# Redesigning a nanobody against a Clostridioides helix-turn-helix transcriptional regulator

The target regulator, possibly a single domain of it: MKRGEKMNDIKRHKLYELRHKLGITQKNVAENAKISRSSYSLIESGRRNPSVTVAINISKALNVSLEDAFPDEIFFGKNVAI

The starting nanobody (both chains are numbered sequentially, without an antibody scheme): QVQLQESGGGLVQAGGSLRLSCAASGTISSPSDMGWYRQAPGKEREFVAAIFSDGSTNYADSVKGRFTISRDNAKNTVYLQMNSLKPEDTAVYYCAVQVNTGDPDFYDLYWGQGTQVTVSS

Computed backbone of the complex, before any changes:
């Protein structure tokens, strides 16, 4: 049975890997990050880019640093700790 | 819907200066954060400088004191004044713009096509 997502549609593979390693759903991450499930889905698939606040909240929900969760995203030199 | 037009790159001797420009046009109704990245052959793209919508700036350590970023709000244009250039500054310089989308969850990110800066010794 095919899951509700295809690997070819997941451009942010690191988010997918981290979420599956924790054994949680996109809805679980979204709730913990205080965004809608649809917003999280767009971010994980790479179709939309998160704001800094959302990126930080997702990273916290996945128990990793901003750089670990979003290695290819730019934040104009700002650090996660902020 | 945002178009970026970069200019100002070229060949310069070490110790010289260049001024890069990046004009953002299209449907921009909100303040945006703008900045520059660079990539030398065989190296990863690296942050250079940014100017945020609130007017604050950020610089990579390697360019502090030599490069100055500024913004002309009337023209939606960001400038990078590069002084005391070194051969290590040789790279393709890319303009990057992040704009609000109306949804606070997201930003849209736009890149220029890059302008070559070559600093000869």
């Amino acid at each position: 049975m095919k899951r509700g997502e295809k690997m070819n549609d997941i451009k942010r593979h690191k988010l997918y890997e981290l979420r599956h390693k924790l054994g949680i759903t996109q809805k679980n991450v979204a709730e913990n990050a205080k965004i809608s499930r649809s917003s999280y889905s767009l971010i994980e698939s790479g179709r939309r880019n998160p704001s800094v606040t959302v990126a930080i909240n997702i990273s916290k929900a996945l128990n990793v640093s901003l750089e670990d969760a979003f290695p290819d995203e730019i934040f104009f030199g700002k650090n996660v700790a902020i | 819907q945002v178009q970026l037009q970069e200019s100002g790159g070229g060949l310069v001797q070490a110790g010289g200066s260049l001024r890069l420009s990046c004009a953002a046009s299209g449907t921009i109704s909100s303040p945006s954060d703008m900045g520059w990245y660079r990539q030398a052959p065989g190296k990863e793209r690296e942050f250079v400088a940014a100017i945020f919508s609130d007017g604050s700036t950020n610089y990579a350590d390697s360019v502090k004191g030599r490069f100055t970023i500024s913004r002309d709000n009337a023209k939606n244009t960001v400038y990078l004044q590069m002084n005391s250039l070194k051969p290590e500054d040789t790279a393709v310089y890319y303009c990057a713009v992040q704009v609000n989308t109306g949804d606070p969850d997201f930003y849209d990110l736009y890149w220029g096509q890059g302008t070559q800066v070559t600093v000869s010794s």

All structures and effects on binding here are computational predictions, not measurements.

## Round 1: p.Phe106Met

Can methionine stand in for phenylalanine in the nanobody's CDR3?

Result: The design ranks far worse. Phe106 rests against the target's Ser39, Leu42, Ile43 and Arg48, and with methionine no reliable complex is predicted. This patch probably needs a broad, rigid ring. The starting design remains the incumbent, the best so far.

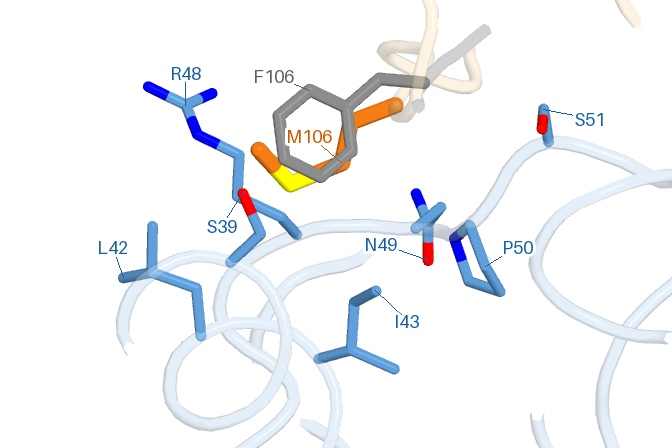
p.Phe106Met near Ser39, Leu42, Ile43 and Arg48, with the old side chain gray, the new one orange and target residues blue. In every panel, a dashed line is a polar contact in that particular model; the description keeps to bonds found in a majority of the models.

## Round 2: p.Tyr107Ser

What happens when the next CDR3 residue shrinks to serine?

Result: Predicted binding is essentially unchanged, so the incumbent stays. Serine keeps the backbone hydrogen bond with target Asn49 and trades tyrosine's contact with Ser51 for a hydrogen bond to the Pro50 backbone. Nearby, binder Asp105 gains packing against target Ser39 and loses Val54. The exchanges seem to cancel out.

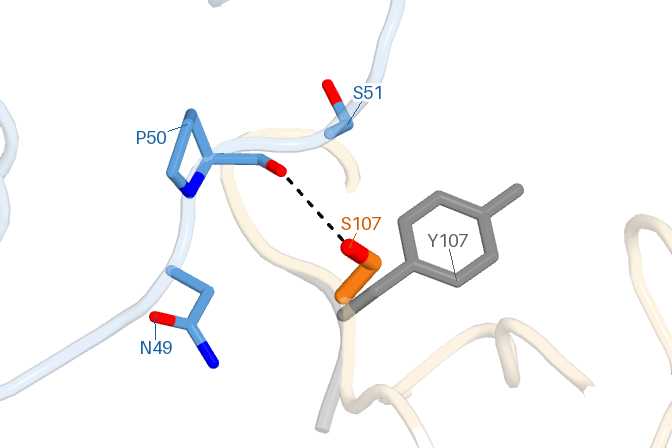
p.Tyr107Ser beside target Asn49, Pro50 and Ser51.

## Round 3: p.Gln98Met/p.Asp105Val

How does CDR3 fare with two polar residues made hydrophobic?

Result: Predicted affinity increases, and this becomes the incumbent. Met98 keeps glutamine's contact with target Phe76 and adds Ile74. Val105 gives up aspartate's hydrogen bond to Ser39 but still touches Ile35 and Val54 and pairs with the Ser51 backbone. Both mutations plausibly suit their nonpolar surroundings, though neither can be credited alone.

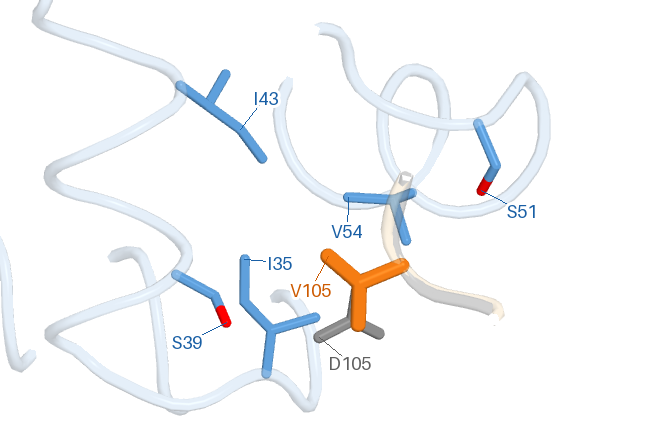
p.Asp105Val among target Ile35, Ser39, Ile43, Ser51 and Val54.

## Round 4: p.Met98Ile

Will a different hydrophobic residue serve at position 98?

Result: Predicted binding is sharply reduced, and Met98 stays. Isoleucine still meets target Phe76 but loses Ile74. Hydrophobicity alone appears insufficient: a shorter chain that branches next to the backbone may fit poorly where methionine can bend and extend.

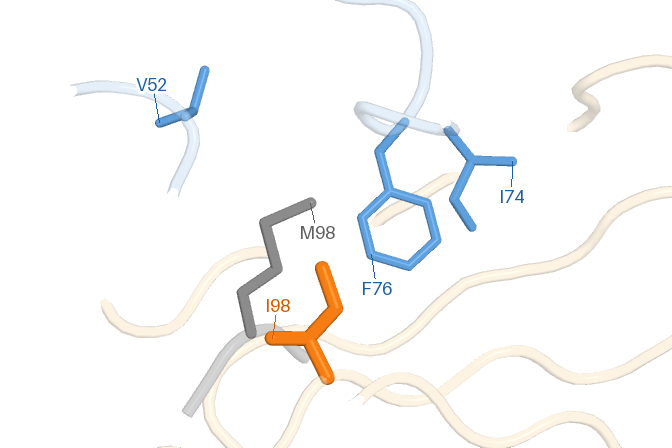
p.Met98Ile with target Val52, Ile74 and Phe76.

## Round 5: p.Met98Gln/p.Tyr107Gly

What if glutamine returns to position 98 while 107 becomes glycine?

Result: The pair ranks worse and is dropped. Gln98 touches target Phe76 but not Ile74. Gly107 preserves the backbone bond with Asn49 and loses the Ser51 contact, although binder Val105 gains a backbone hydrogen bond to Ser51. Lost packing or a floppier loop could be responsible, and either mutation may contribute.

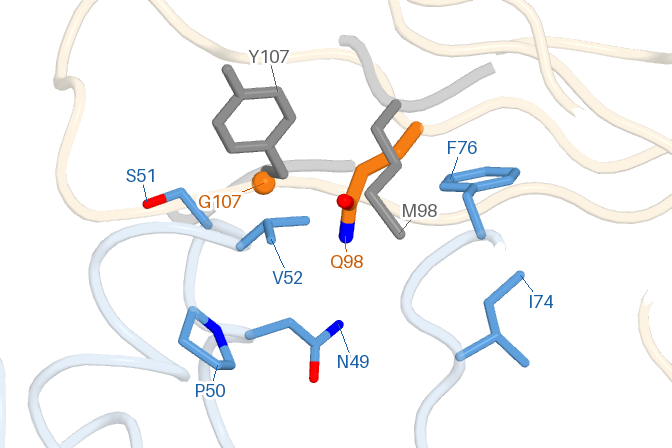
p.Met98Gln/p.Tyr107Gly near target Asn49, Ser51, Ile74 and Phe76.

## Round 6: p.Phe106Ile/p.Leu109Ile

Can isoleucine fill two CDR3 positions at once?

Result: This design ranks far below the incumbent. Phe106 had covered the target patch around Ile43 and Leu109 had touched Ile74, but the mutant has no dependable docking arrangement. Round 1 makes the missing ring a likely suspect, though the effect of Ile109 cannot be separated.

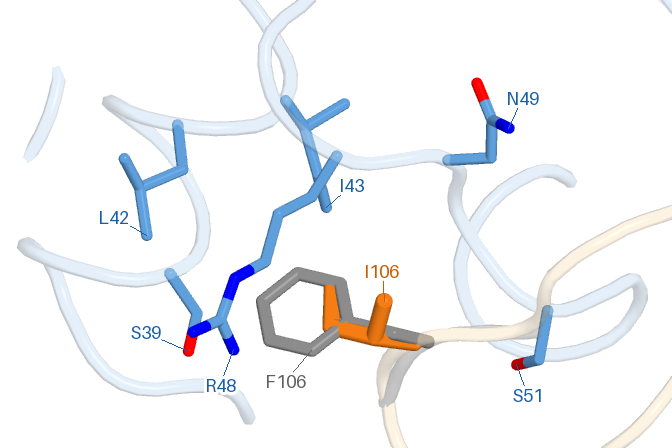
p.Phe106Ile with target Ser39, Leu42, Ile43 and Arg48.

## Round 7: p.Phe52Leu

How does leucine compare with phenylalanine in CDR2?

Result: Predicted affinity decreases, so Phe52 stays. The ring touches target Phe76 and Lys78, whereas leucine reaches only Lys78. Binder Asp33 and Asp108 gain salt bridges to target Lys78 and Arg48, respectively, while binder Asn58 loses its hydrogen bond to Gly77 and Phe106 loses Leu42. The new charge pairs apparently cannot make up for the losses.

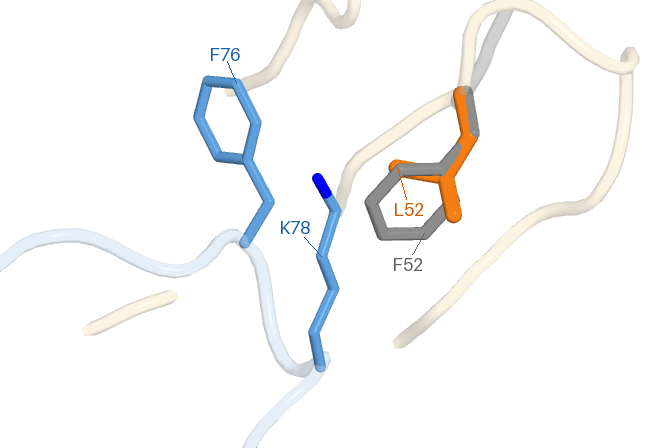
p.Phe52Leu near target Phe76 and Lys78, with the old binder laid onto the new pose.

## Round 8: p.Asp33Gln

What does a longer, neutral side chain do in CDR1?

Result: It ranks worse, and the incumbent holds. Glutamine lies against target Phe76 just as aspartate does, so the contacts do not explain the drop. Either the added length or the missing charge could matter.

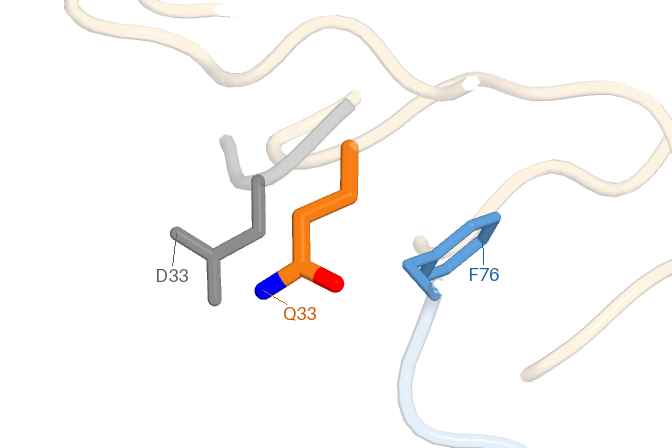
p.Asp33Gln beside target Phe76.

## Round 9: p.Asp33Glu

And if position 33 grows but keeps its negative charge?

Result: Predicted binding is reduced, leaving Asp33 in place. The contact with target Phe76 again survives. Since glutamate and glutamine both fall short, aspartate's compactness seems to matter, and charge alone is not enough.

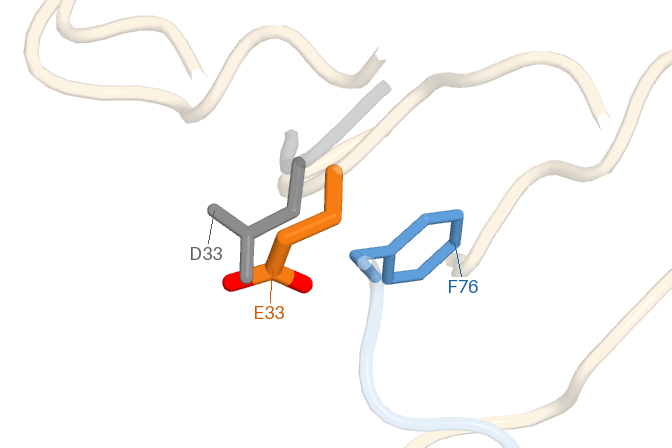
p.Asp33Glu beside target Phe76.

## Round 10: p.Ala50Glu

Can glutamate replace a CDR2 alanine?

Result: The mutant ranks far worse and is set aside. Ala50 sits against target Phe76, while glutamate only grazes Phe76 and Gly77. Binder Phe52 picks up Gly77, but in the framework Tyr37 loses its hydrogen bond to the Phe76 backbone and Phe47 loses Phe76 and Gly77. A larger, charged group probably unseats the target's ring.

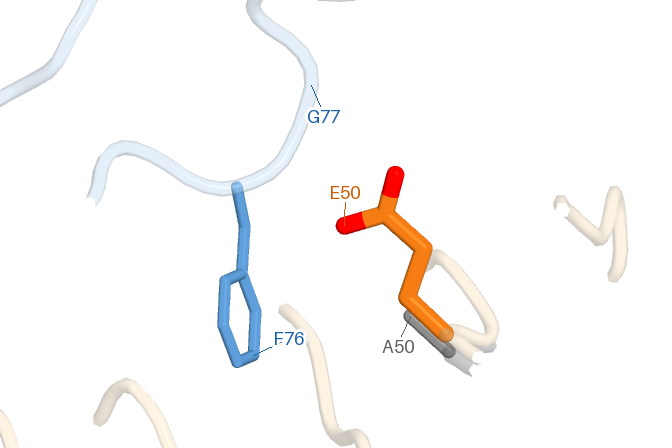
p.Ala50Glu near target Phe76 and Gly77, with the old binder laid onto the new pose.

## Round 11: p.Asp33Phe

How does an aromatic ring fare at position 33?

Result: Predicted affinity falls steeply, and Asp33 is retained. Aspartate had bordered target Phe76, and with phenylalanine the nanobody cannot be placed with confidence. Pairing two rings may sound attractive, but all three substitutions suggest that room here is limited.

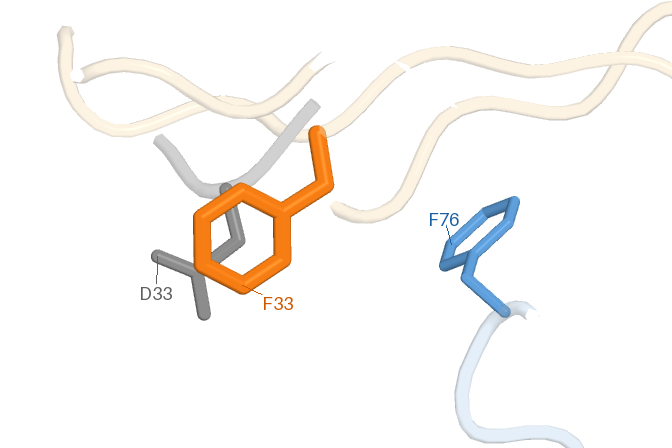
p.Asp33Phe beside target Phe76.

## Round 12: p.Val105Trp

What does a much larger hydrophobic residue do at CDR3 position 105?

Result: It ranks below the incumbent, which keeps Val105. Tryptophan retains valine's contacts with target Ile35 and Val54 and the backbone pairing with Ser51, but neighboring binder Pro104 loses its own backbone bond to Ser51. The bulk may nudge the loop out of position.

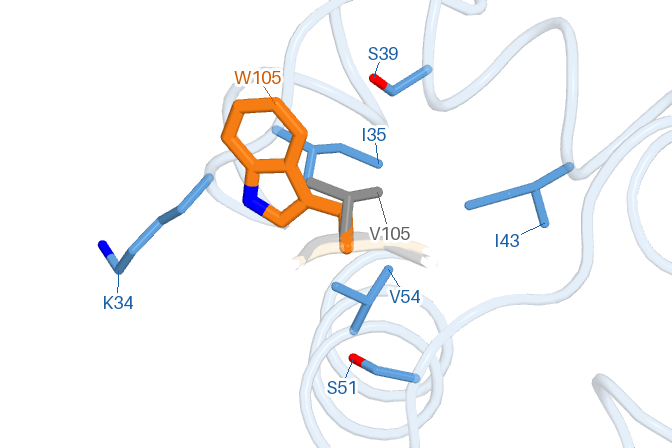
p.Val105Trp among target Lys34, Ile35, Ser51 and Val54.

## Round 13: p.Tyr107Ser

What does serine at 107 do alongside Met98 and Val105?

Result: Predicted binding is improved, giving a new incumbent. As in round 2, serine keeps the backbone bond with target Asn49 and swaps the Ser51 contact for a hydrogen bond to the Pro50 backbone. This time position 105 keeps its contact with Val54, which may help. A mutation's value can depend on its neighbors.

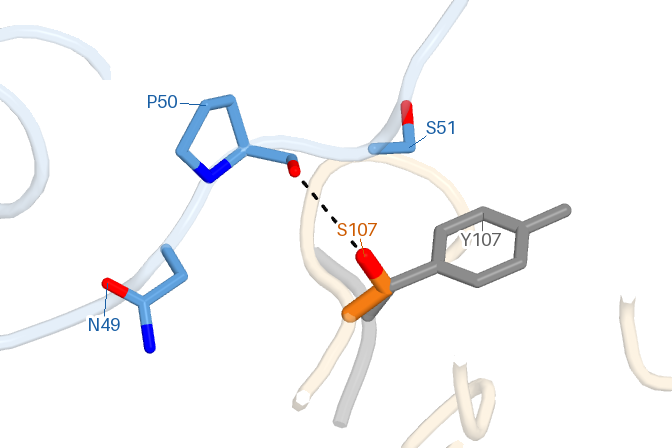
p.Tyr107Ser with target Asn49, Pro50 and Ser51.

## Round 14: p.Pro104Ala

What follows from exchanging a CDR3 proline for alanine?

Result: The design ranks better and takes over as incumbent. Position 104 keeps its backbone hydrogen bond to target Ser51. Binder Phe106 gains contact with Asn49, while Val105 loses Val54. Removing proline's constraint may let the loop settle more comfortably, though the contacts alone do not settle the cause.

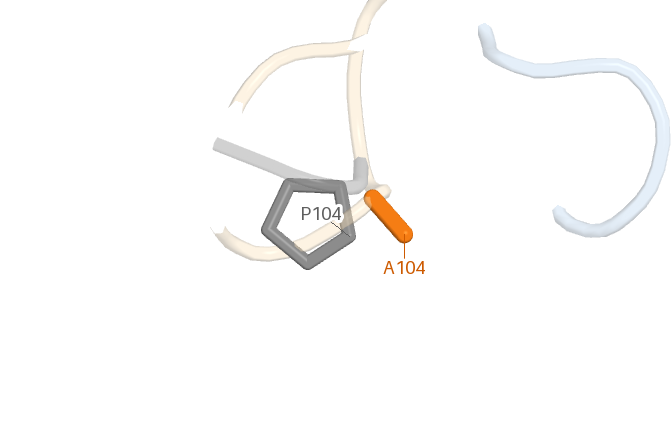
p.Pro104Ala, with no target residue close enough to be drawn.

## Round 15: p.Asp33Phe/p.Ala50Tyr

What about aromatic residues in CDR1 and CDR2 together?

Result: Predicted binding is greatly reduced, and neither mutation is kept. The nanobody shifts, and both positions leave target Phe76: Phe33 meets Ile74, and Tyr50 touches Phe75 and hydrogen-bonds to its backbone. Binder Met98 gains Phe75 and Asp108 forms a salt bridge with Arg48, but Tyr37 and Phe47 lose Phe76. The new rings probably crowd the space it occupied.

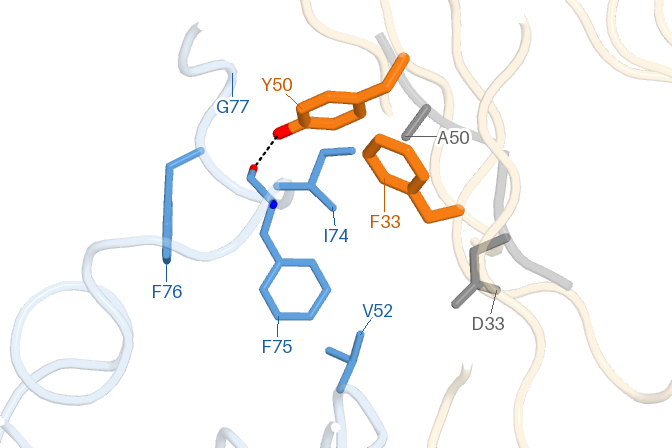
p.Asp33Phe/p.Ala50Tyr near target Ile74, Phe75, Phe76 and Gly77.

## Round 16: p.Leu109Ser

Can a small polar residue serve at CDR3 position 109?

Result: It ranks far worse, so Leu109 stays. Leucine nestles against target Ile74, which serine hardly reaches. The likely cost is the loss of hydrophobic cover over that isoleucine.

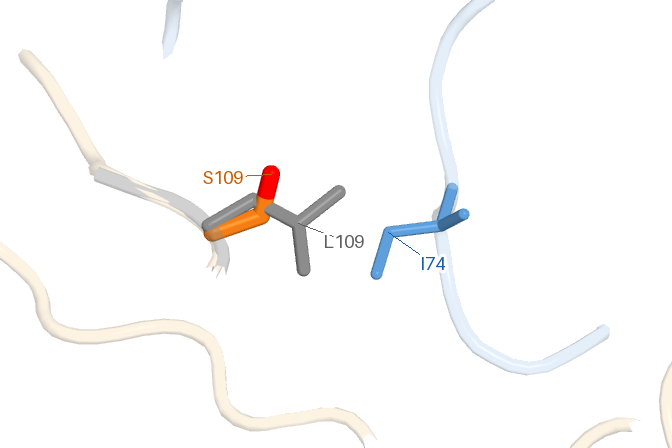
p.Leu109Ser beside target Ile74.

## Round 17: p.Ala50Asp

How does the shorter acidic residue fare at position 50?

Result: Predicted affinity decreases sharply, and the incumbent stands. Replacing the alanine next to target Phe76 leaves no trustworthy model of the complex. Together with the glutamate and tyrosine variants, this suggests a tight, nonpolar spot.

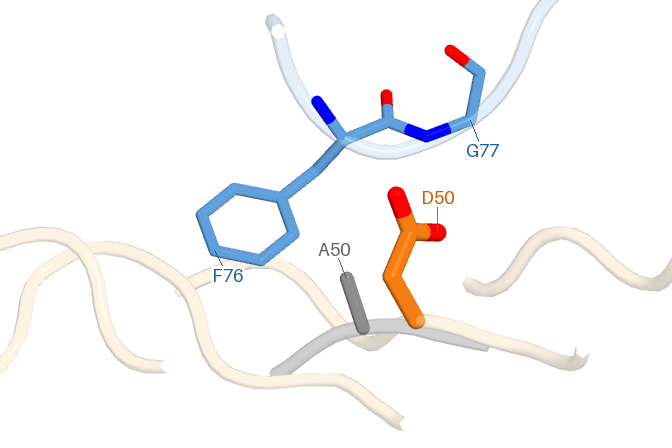
p.Ala50Asp near target Phe76 and Gly77.

## Round 18: p.Phe52Gln

Can a polar amide take the place of the CDR2 phenylalanine?

Result: The mutant ranks worse and is not adopted. Glutamine loses target Phe76 and only brushes Lys78, while binder Met98 loses Ile74 and Phe106 loses Asn49. As with leucine, the ring's contact with Phe76 seems hard to replace.

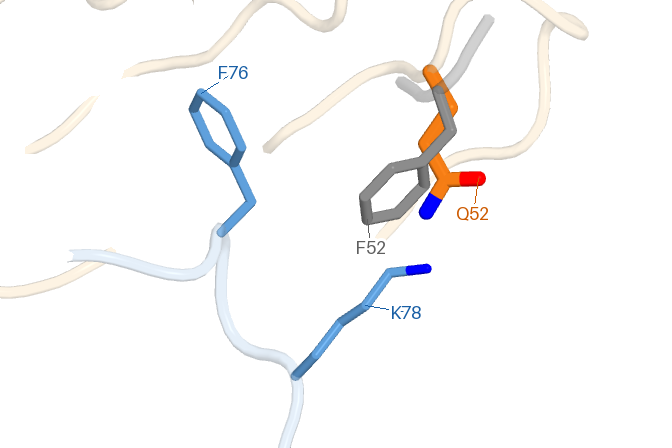
p.Phe52Gln with target Phe76 and Lys78.

## The final design

The best design comes from round 14 and carries p.Gln98Met/p.Pro104Ala/p.Asp105Val/p.Tyr107Ser, all in CDR3. It ranks far better than the start, and its interface is predicted with confidence.

Final sequence: QVQLQESGGGLVQAGGSLRLSCAASGTISSPSDMGWYRQAPGKEREFVAAIFSDGSTNYADSVKGRFTISRDNAKNTVYLQMNSLKPEDTAVYYCAVMVNTGDAVFSDLYWGQGTQVTVSS

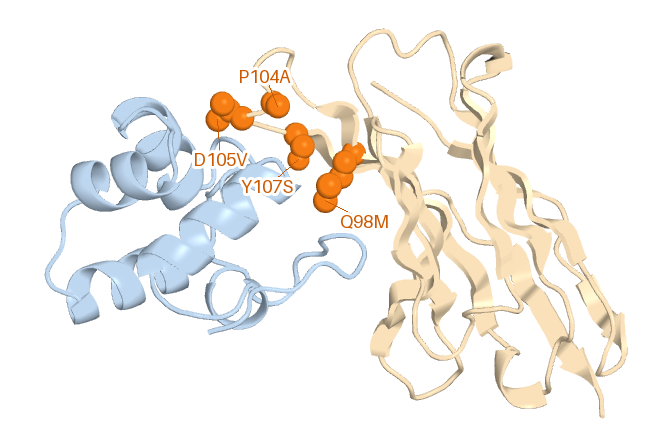
The final complex, with the target pale blue, the binder pale orange and side chains that differ from the start as orange spheres.

## What this target wants from a binder

The predictions favor a snug pocket for target Phe76, lined by binder Asp33, Tyr37, Phe47, Ala50, Phe52, Ala96 and Met98, with Tyr37 and Asn58 hydrogen-bonding to the target backbone. They prefer compact aspartate at 33, small nonpolar alanine at 50 and an aromatic ring at 52.

Beside that pocket, target Ile74 is best served by hydrophobic cover. Leu109 and flexible Met98, which also reaches Val52 in the final model, supply it along with Tyr37 and Trp111.

Along target Asn49 to Ser51, the models favor a CDR3 that makes backbone hydrogen bonds and carries modest side chains: Ala104, Val105 against Ile35, and Ser107 bonding to Pro50. The exception is Phe106, whose ring lies against Ser39, Ile43, Arg48 and Asn49.

The predictions argue against extra bulk at 33 or 105, charge or bulk at 50, isoleucine at 98, a small polar residue at 109, and giving up the ring at 52 or 106.